# A helical minibinder against a helicase-associated domain

The target was a helicase-associated domain-containing protein from Alphaproteobacteria, possibly a single domain of it: MLAARFFWRLWTLDSMWEEGFEHMEEFVRTTGNAKVPAVHVCVDGFDLGRWAERQRAFRNSMDAERKARLEAFKGWIWDIRDLAWEDGFEHLEEFVAADGDASVPYKHITPDGFDLWRWVERQRIARNTMDPVRKRRFEALIGWTWQVKR

The starting design was a 65-residue minibinder: MTLEEQIAETYIERRALWAKSLRMLDEADGREFSPEEEREHDAIMSRLPVLEARLDELKEMRRRQ

Backbone model:
């Protein structure tokens, strides 16, 4: 009797996790990435933004299978500081697309008010501690240099 | 009703049934279910596979569009 109820609780909680994952799949399918806004609520009322925040909060205690499944989504990000980094890099990519290369002018502010020059300078300062994947992403941009002169 | 609306309604019902099951389990807090609670919980557990099959069917229909 009590063992059966323990089973139903675990089964229900597992099913609820799978529902969140299903909504992530749909979000990625429609938007192209797993960068779910914190305020995102799906049309059926599922609070996907909050669900994603909960997964990040349980990163260190999450079983390895669930962790790997989330990490397989394009653009899945564990640390909210990494979301800020991706936002900065997206601004740089937009600049390159509009201007032709990554030579961001001194004190350049993007049309939406983002201080792109300052953000880029912080990345140059962090060069020696930066994740190698991030370094490669900068180096793939036309005209990117690690030197301040540009 | 559109496929997206049918999918949404099915998700909403499944969510409500999960919440009800968890509430019943929390309220029992280690005691046995009454016969009424057993019937009610069994009905939830019997309904859930029907909703799962429905979601699978609806999602397949959407994929083919």

The site was largely helical. At one end, target Arg5 and Arg9 flanked Trp8 and Trp11; Thr12, Leu13, Ser15 and Met16 formed the middle; beyond lay an acidic patch of Glu19, Glu22, Glu26 and the loop residue Asp44, bordered by His23, Phe46 and Arg29. The binder's first helix ran along this surface, supported by a loop and a second helix.

All structures and binding effects described here came from computational prediction, not laboratory measurement. Each variant was compared with the baseline, the best design up to that point. Substitutions always refer to the binder.

## The middle of the site

The first variant combined Trp18→His and Glu32→Asp. Trp18 had rested against target Thr12, Ser15, Met16 and Glu19, while Glu32, in the loop, only grazed target Met1. In the modelled complex, the variant bound more favorably, and it became the baseline. His18 kept Ser15 and Met16, Asp32 formed a salt bridge with target Arg5, and binder Ser21 gained a hydrogen bond to target Thr12. Reduced bulk or the added charge pair may have helped, but their effects could not be separated.

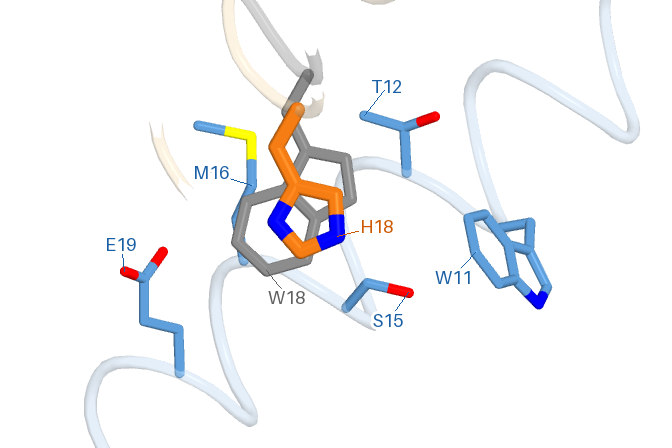
Trp18→His beside target Thr12, Ser15, Met16 and Glu19, with the old side chain gray, the new one orange and target residues blue. Each close-up shows one of several predicted models, with close polar atoms joined by dashes; the text goes by what most predictions agree on, which may be fewer bonds.

Leu22→Val shortened a side chain that touched target Arg9, Leu13 and Met16. With valine present, predicted binding was diminished, and the baseline stood. Val22 met only target Thr12, probably lacking the reach to cover the hydrophobic Leu13 and Met16.

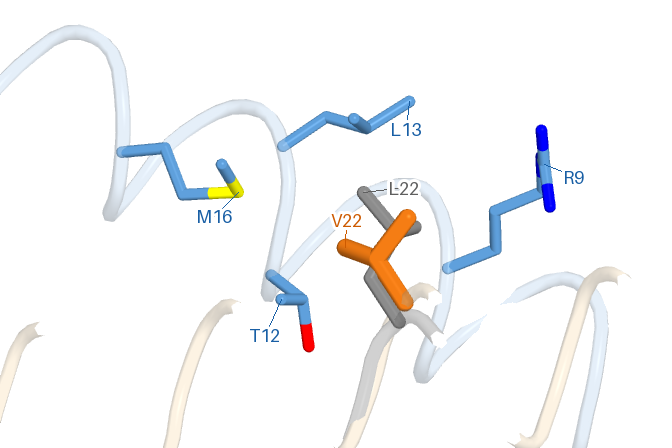
Leu22→Val with target Arg9, Thr12, Leu13 and Met16.

Arg14→Asn and Ser21→Asn came together. Arg14 had formed a salt bridge with target Glu22, and Ser21 a hydrogen bond with target Thr12. Swapped into the baseline, the pair boosted predicted binding and was retained. Asn14 made no lasting contact, Asn21 preserved the bond to Thr12, and binder Tyr11 regained a hydrogen bond to Glu22 that it had lost in the first variant. The Arg14 bridge thus seemed dispensable, though neither substitution could be credited alone.

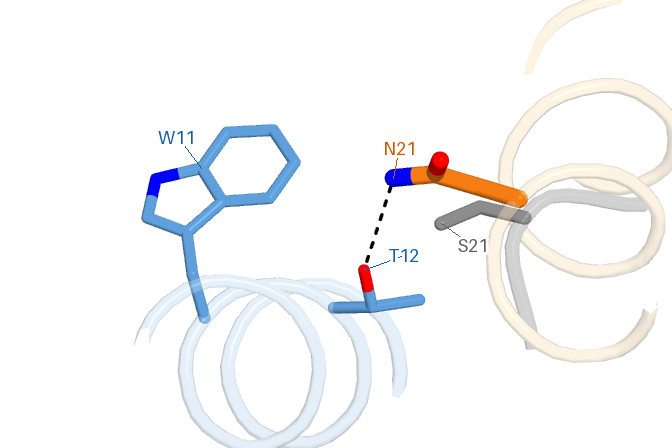
Ser21→Asn near target Trp11 and Thr12.

Asn21→Leu replaced the amide bonded to target Thr12 with a hydrocarbon of similar size. Binding was predicted to be severely impaired, and asparagine stayed. No reliable bound arrangement emerged. Leucine cannot hydrogen-bond through its side chain, suggesting that the Thr12 hydroxyl needed a polar partner.

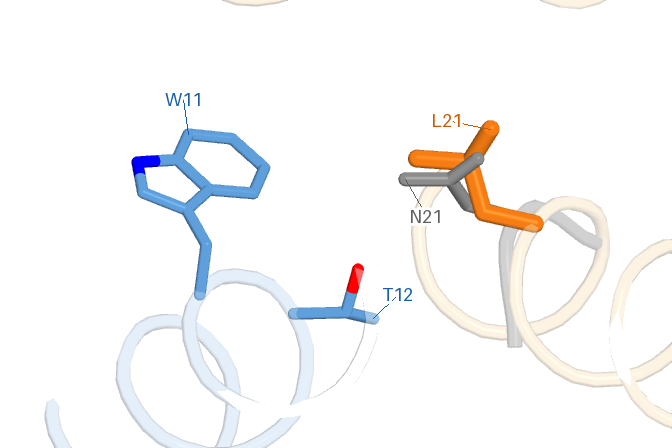
Asn21→Leu, laid onto the earlier design's pose, near target Trp11 and Thr12.

## The acidic patch and its surroundings

Arg15→His altered a residue that formed salt bridges with target Glu19 and Asp44, hydrogen-bonded to the Asp44 backbone and lay against Phe46. With this substitution, the binder was expected to bind worse, so arginine remained. His15 contacted only Glu19, with a hydrogen bond. Shorter and mostly neutral, histidine apparently could not link the target's helix and loop as arginine had.

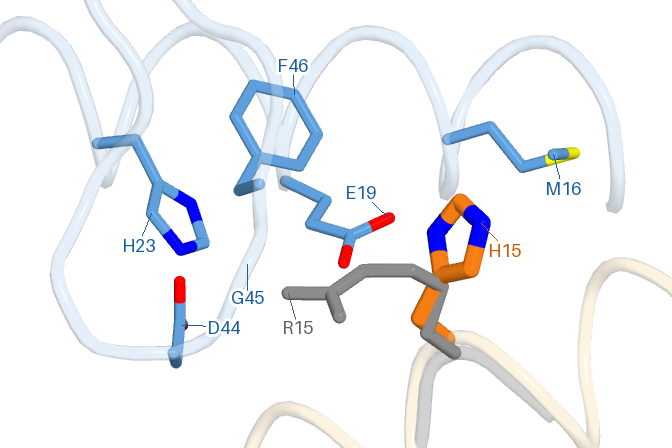
Arg15→His among target Glu19, Asp44, Gly45 and Phe46.

Glu52→Ser changed a second-helix position with no persistent target contact. Predicted affinity improved, and the variant became the baseline. Ser52 made no steady contact either, so the interface offered no direct explanation.

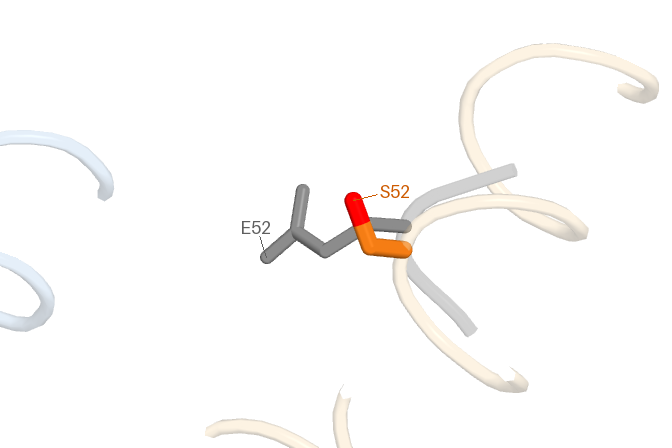
Glu52→Ser, with no target residue close enough to be drawn.

## The two ends of the interface

Tyr11→Lys was paired with Phe33→Glu. Tyr11 had lain against target Glu19, His23 and Asp44 and hydrogen-bonded to Glu22; Phe33, in the binder's loop, had rested on target Arg5. In the simulated complex, the variant bound far less favorably, and it was dropped. The model found no dependable placement for it. Although both new charges complemented their surroundings, they may have been poor compensation for two lost aromatic rings.

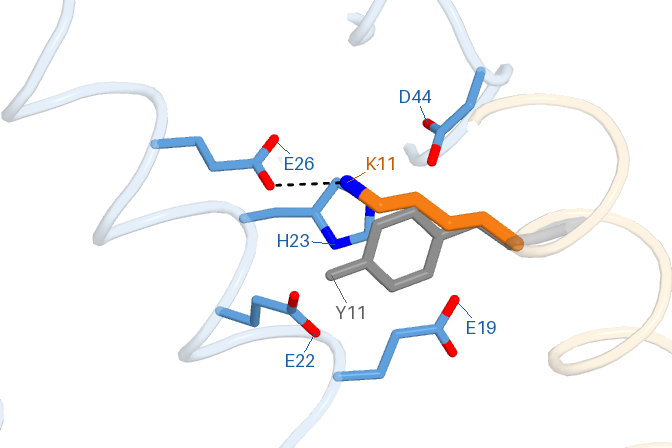
Tyr11→Lys with target Glu19, Glu22, His23, Glu26 and Asp44.

Phe33→Tyr and Arg62→Tyr changed the ring on target Arg5 and an arginine that paired with target Glu26 while lying near the like-charged Arg29. In their presence, computed binding fell sharply, and neither was kept. The binder's position was again uncertain. Either the added hydroxyl at position 33 or the loss of charge at 62 could have been responsible.

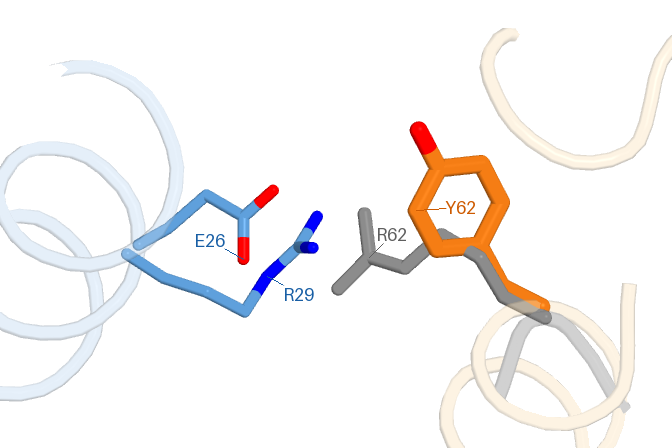
Arg62→Tyr, laid onto the earlier design's pose, beside target Glu26 and Arg29.

Tyr11→Lys was then combined with Phe33→Asp, again replacing the rings at the acidic patch and on target Arg5. Introduced into the baseline, the pair greatly impaired predicted binding and was discarded. With no trustworthy complex here either, the shorter acid had offered no rescue, and the cost could not be assigned to one position.

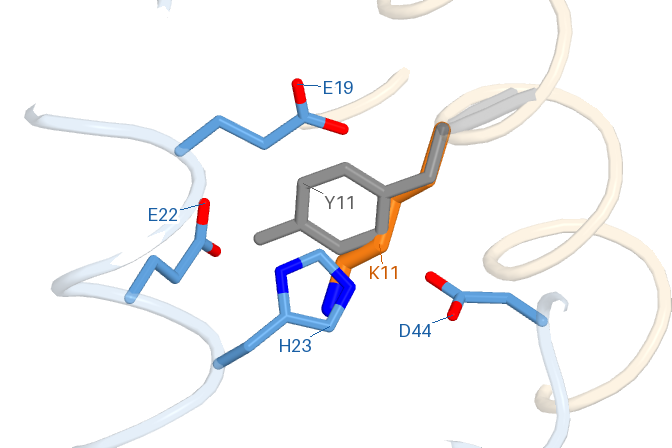
Tyr11→Lys with target Glu19, Glu22, His23 and Asp44.

## Packing from Met16 to Trp8

His18→Leu revisited the position touching target Thr12, Ser15 and Met16. The variant's predicted binding was improved, and it became the baseline. Leu18 contacted Ser15 and Met16, while binder Glu4 and Lys59 gained salt bridges to target Arg29 and Glu26, respectively. A compact, helix-favoring hydrophobic residue plausibly suited the methionine and let the binder settle better along the site.

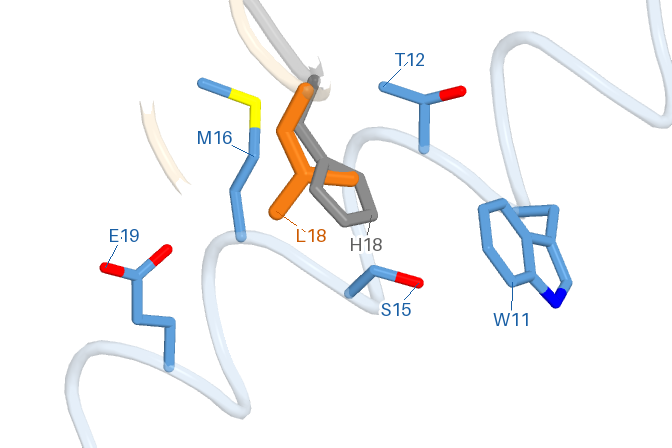
His18→Leu near target Thr12, Ser15, Met16 and Glu19.

Leu18→Pro changed that same contact with target Ser15 and Met16. With proline, the binder was expected to bind much worse, and leucine stayed. No credible complex was obtained. Proline lacks a backbone amide hydrogen and probably distorted the helix that carried most of the interface.

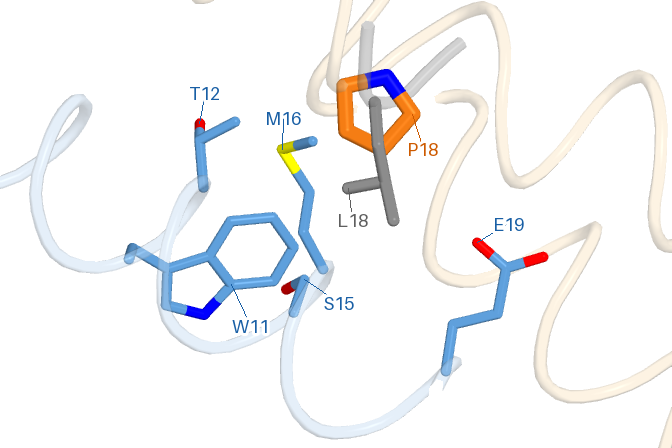
Leu18→Pro near target Thr12, Ser15, Met16 and Glu19.

Leu25→Trp and Met45→Phe enlarged two residues around target Trp8. Leu25 also touched target Arg5 and Arg9, and Met45 target Trp11. Predicted affinity was greatly reduced, and the baseline held. Both rings kept their predecessors' partners, but the distant salt bridges of binder Glu4 and Lys59 disappeared. Added bulk at one or both positions may have shifted the whole binder.

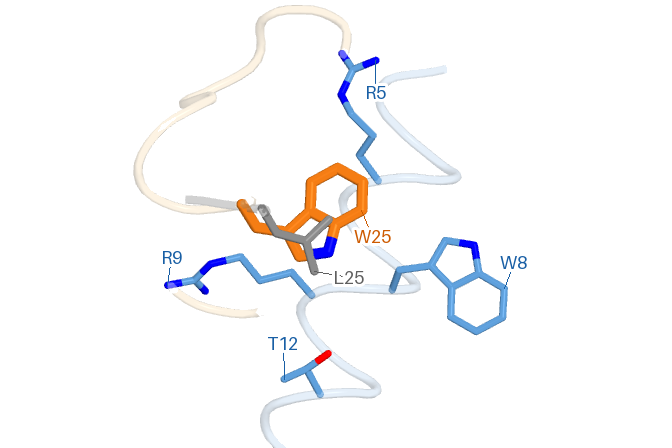
Leu25→Trp against target Arg5, Trp8, Arg9 and Thr12.

Leu18→Tyr put an aromatic ring in place of the leucine on target Ser15 and Met16. In the modelled complex, it bound far less favorably, and it was not adopted. Tyr18 kept both contacts and added target Trp11, so lost contacts were not the explanation. Together with the earlier tryptophan, histidine and leucine designs, this suggested that large rings fitted poorly here.

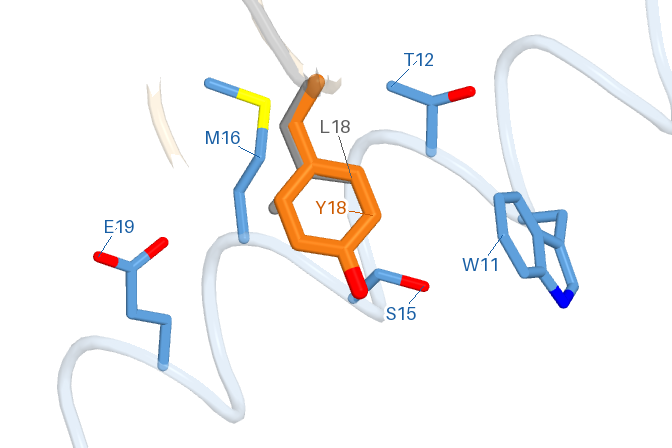
Leu18→Tyr near target Trp11, Ser15 and Met16.

## From Arg29 back to Thr12

Tyr11→His was combined with Asn21→Thr. Tyr11 had spanned target Glu19, Glu22, His23 and Asp44, and Asn21 had hydrogen-bonded to target Thr12. With both present, predicted binding was strongly diminished, and the pair was set aside. His11 reached only His23 and Asp44, while Thr21 touched Thr12 without bonding to it. Each position had lost a hydrogen bond, and either loss could have mattered.

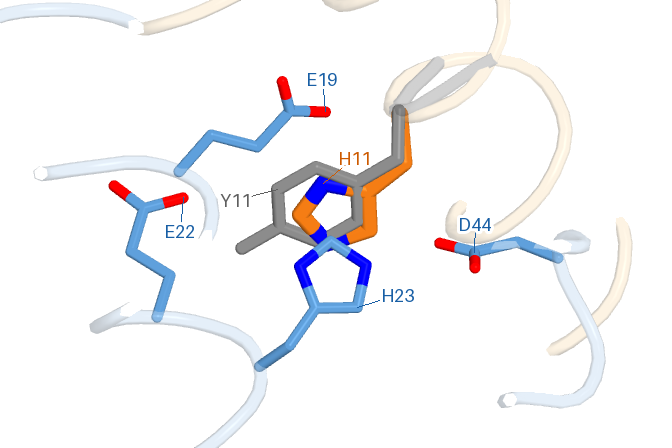
Tyr11→His with target Glu19, Glu22, His23 and Asp44.

Tyr11→Arg changed only the ring set in the acidic patch and bonded to target Glu22. Swapped into the baseline, it severely impaired computed binding, so tyrosine remained. Arg11 formed a salt bridge with target Glu26 and touched Asp44, but lost Glu19, Glu22 and His23; the bridges of binder Glu4 and Lys59 also vanished. As the lysine and histidine variants had hinted, tyrosine's shape and hydroxyl seemed more valuable than positive charge.

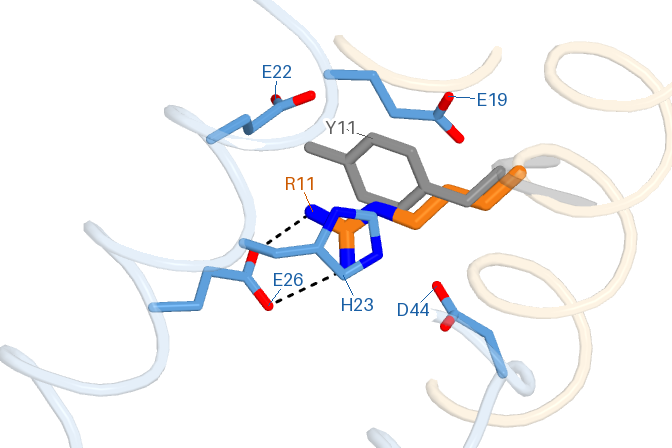
Tyr11→Arg with target Glu19, Glu22, His23, Glu26 and Asp44.

Glu4→Asn replaced the acid paired with target Arg29. Predicted binding was essentially unchanged, and the baseline was kept. Asn4 scarcely reached Arg29, suggesting that this peripheral salt bridge contributed little itself, even though it had also disappeared in several poorer variants.

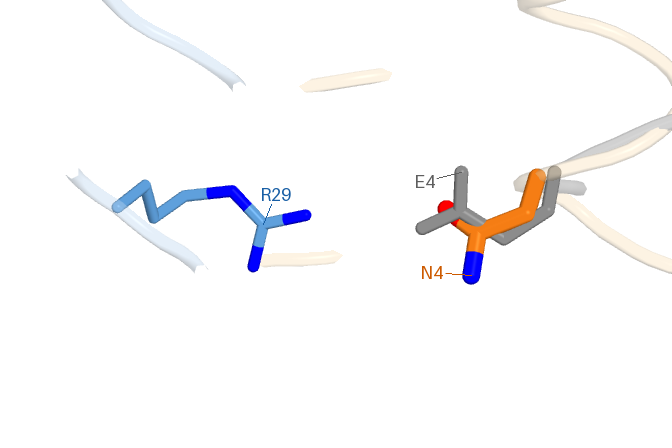
Glu4→Asn beside target Arg29.

Leu22→Val was tried again, now with Leu18 nearby and Leu22 resting on target Leu13 and Met16. The binder was expected to bind worse with it, and leucine was retained. Val22 once more met only target Thr12, and the salt bridges of binder Glu4 and Lys59 were lost. The same result in two backgrounds supported a need for leucine's reach.

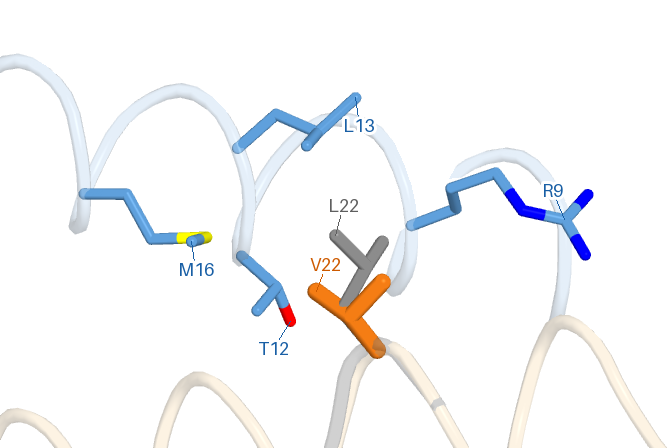
Leu22→Val with target Arg9, Thr12, Leu13 and Met16.

## The whole interface

The best design carried Arg14→Asn, Trp18→Leu, Ser21→Asn, Glu32→Asp and Glu52→Ser. It was predicted to bind far better than the starting design, with a confidently modelled interface.

Its sequence was: MTLEEQIAETYIENRALLAKNLRMLDEADGRDFSPEEEREHDAIMSRLPVLSARLDELKEMRRRQ

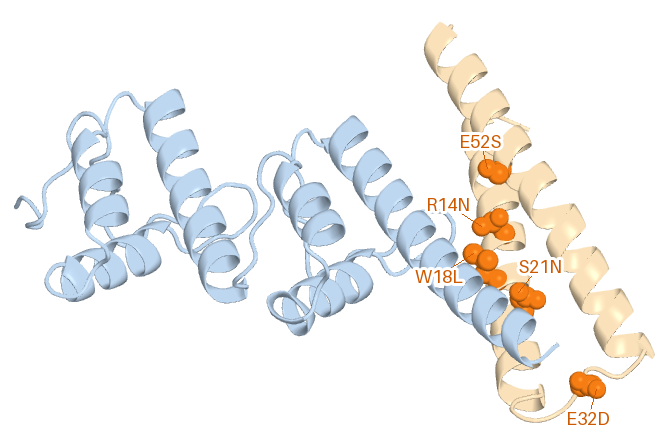
The final complex, with the target pale blue, the binder pale orange and side chains that differ from the start as orange spheres.

The predictions favored an unbroken first helix with closely fitted side chains. At the target's acidic patch, they favored binder Tyr11, bonded to Glu22, and binder Arg15, bridging Glu19 and Asp44. In the middle, they favored leucines at binder positions 18 and 22 to cover target Met16 and Leu13, and a hydrogen-bonding residue such as Asn21 facing target Thr12. Binder Leu25 and Met45 around target Trp8, Phe33 on target Arg5, and Arg62 near target Glu26 appeared worth preserving, though they were changed only in paired substitutions.

The predictions disfavored proline or a large ring at binder position 18, leucine at 21, valine at 22, histidine at 15, and added bulk at 25 and 45 together. Above all, they favored fit over additional charge pairs: the salt bridges of binder Glu4 and Arg14 appeared expendable, and a new one did not make up for losing Tyr11.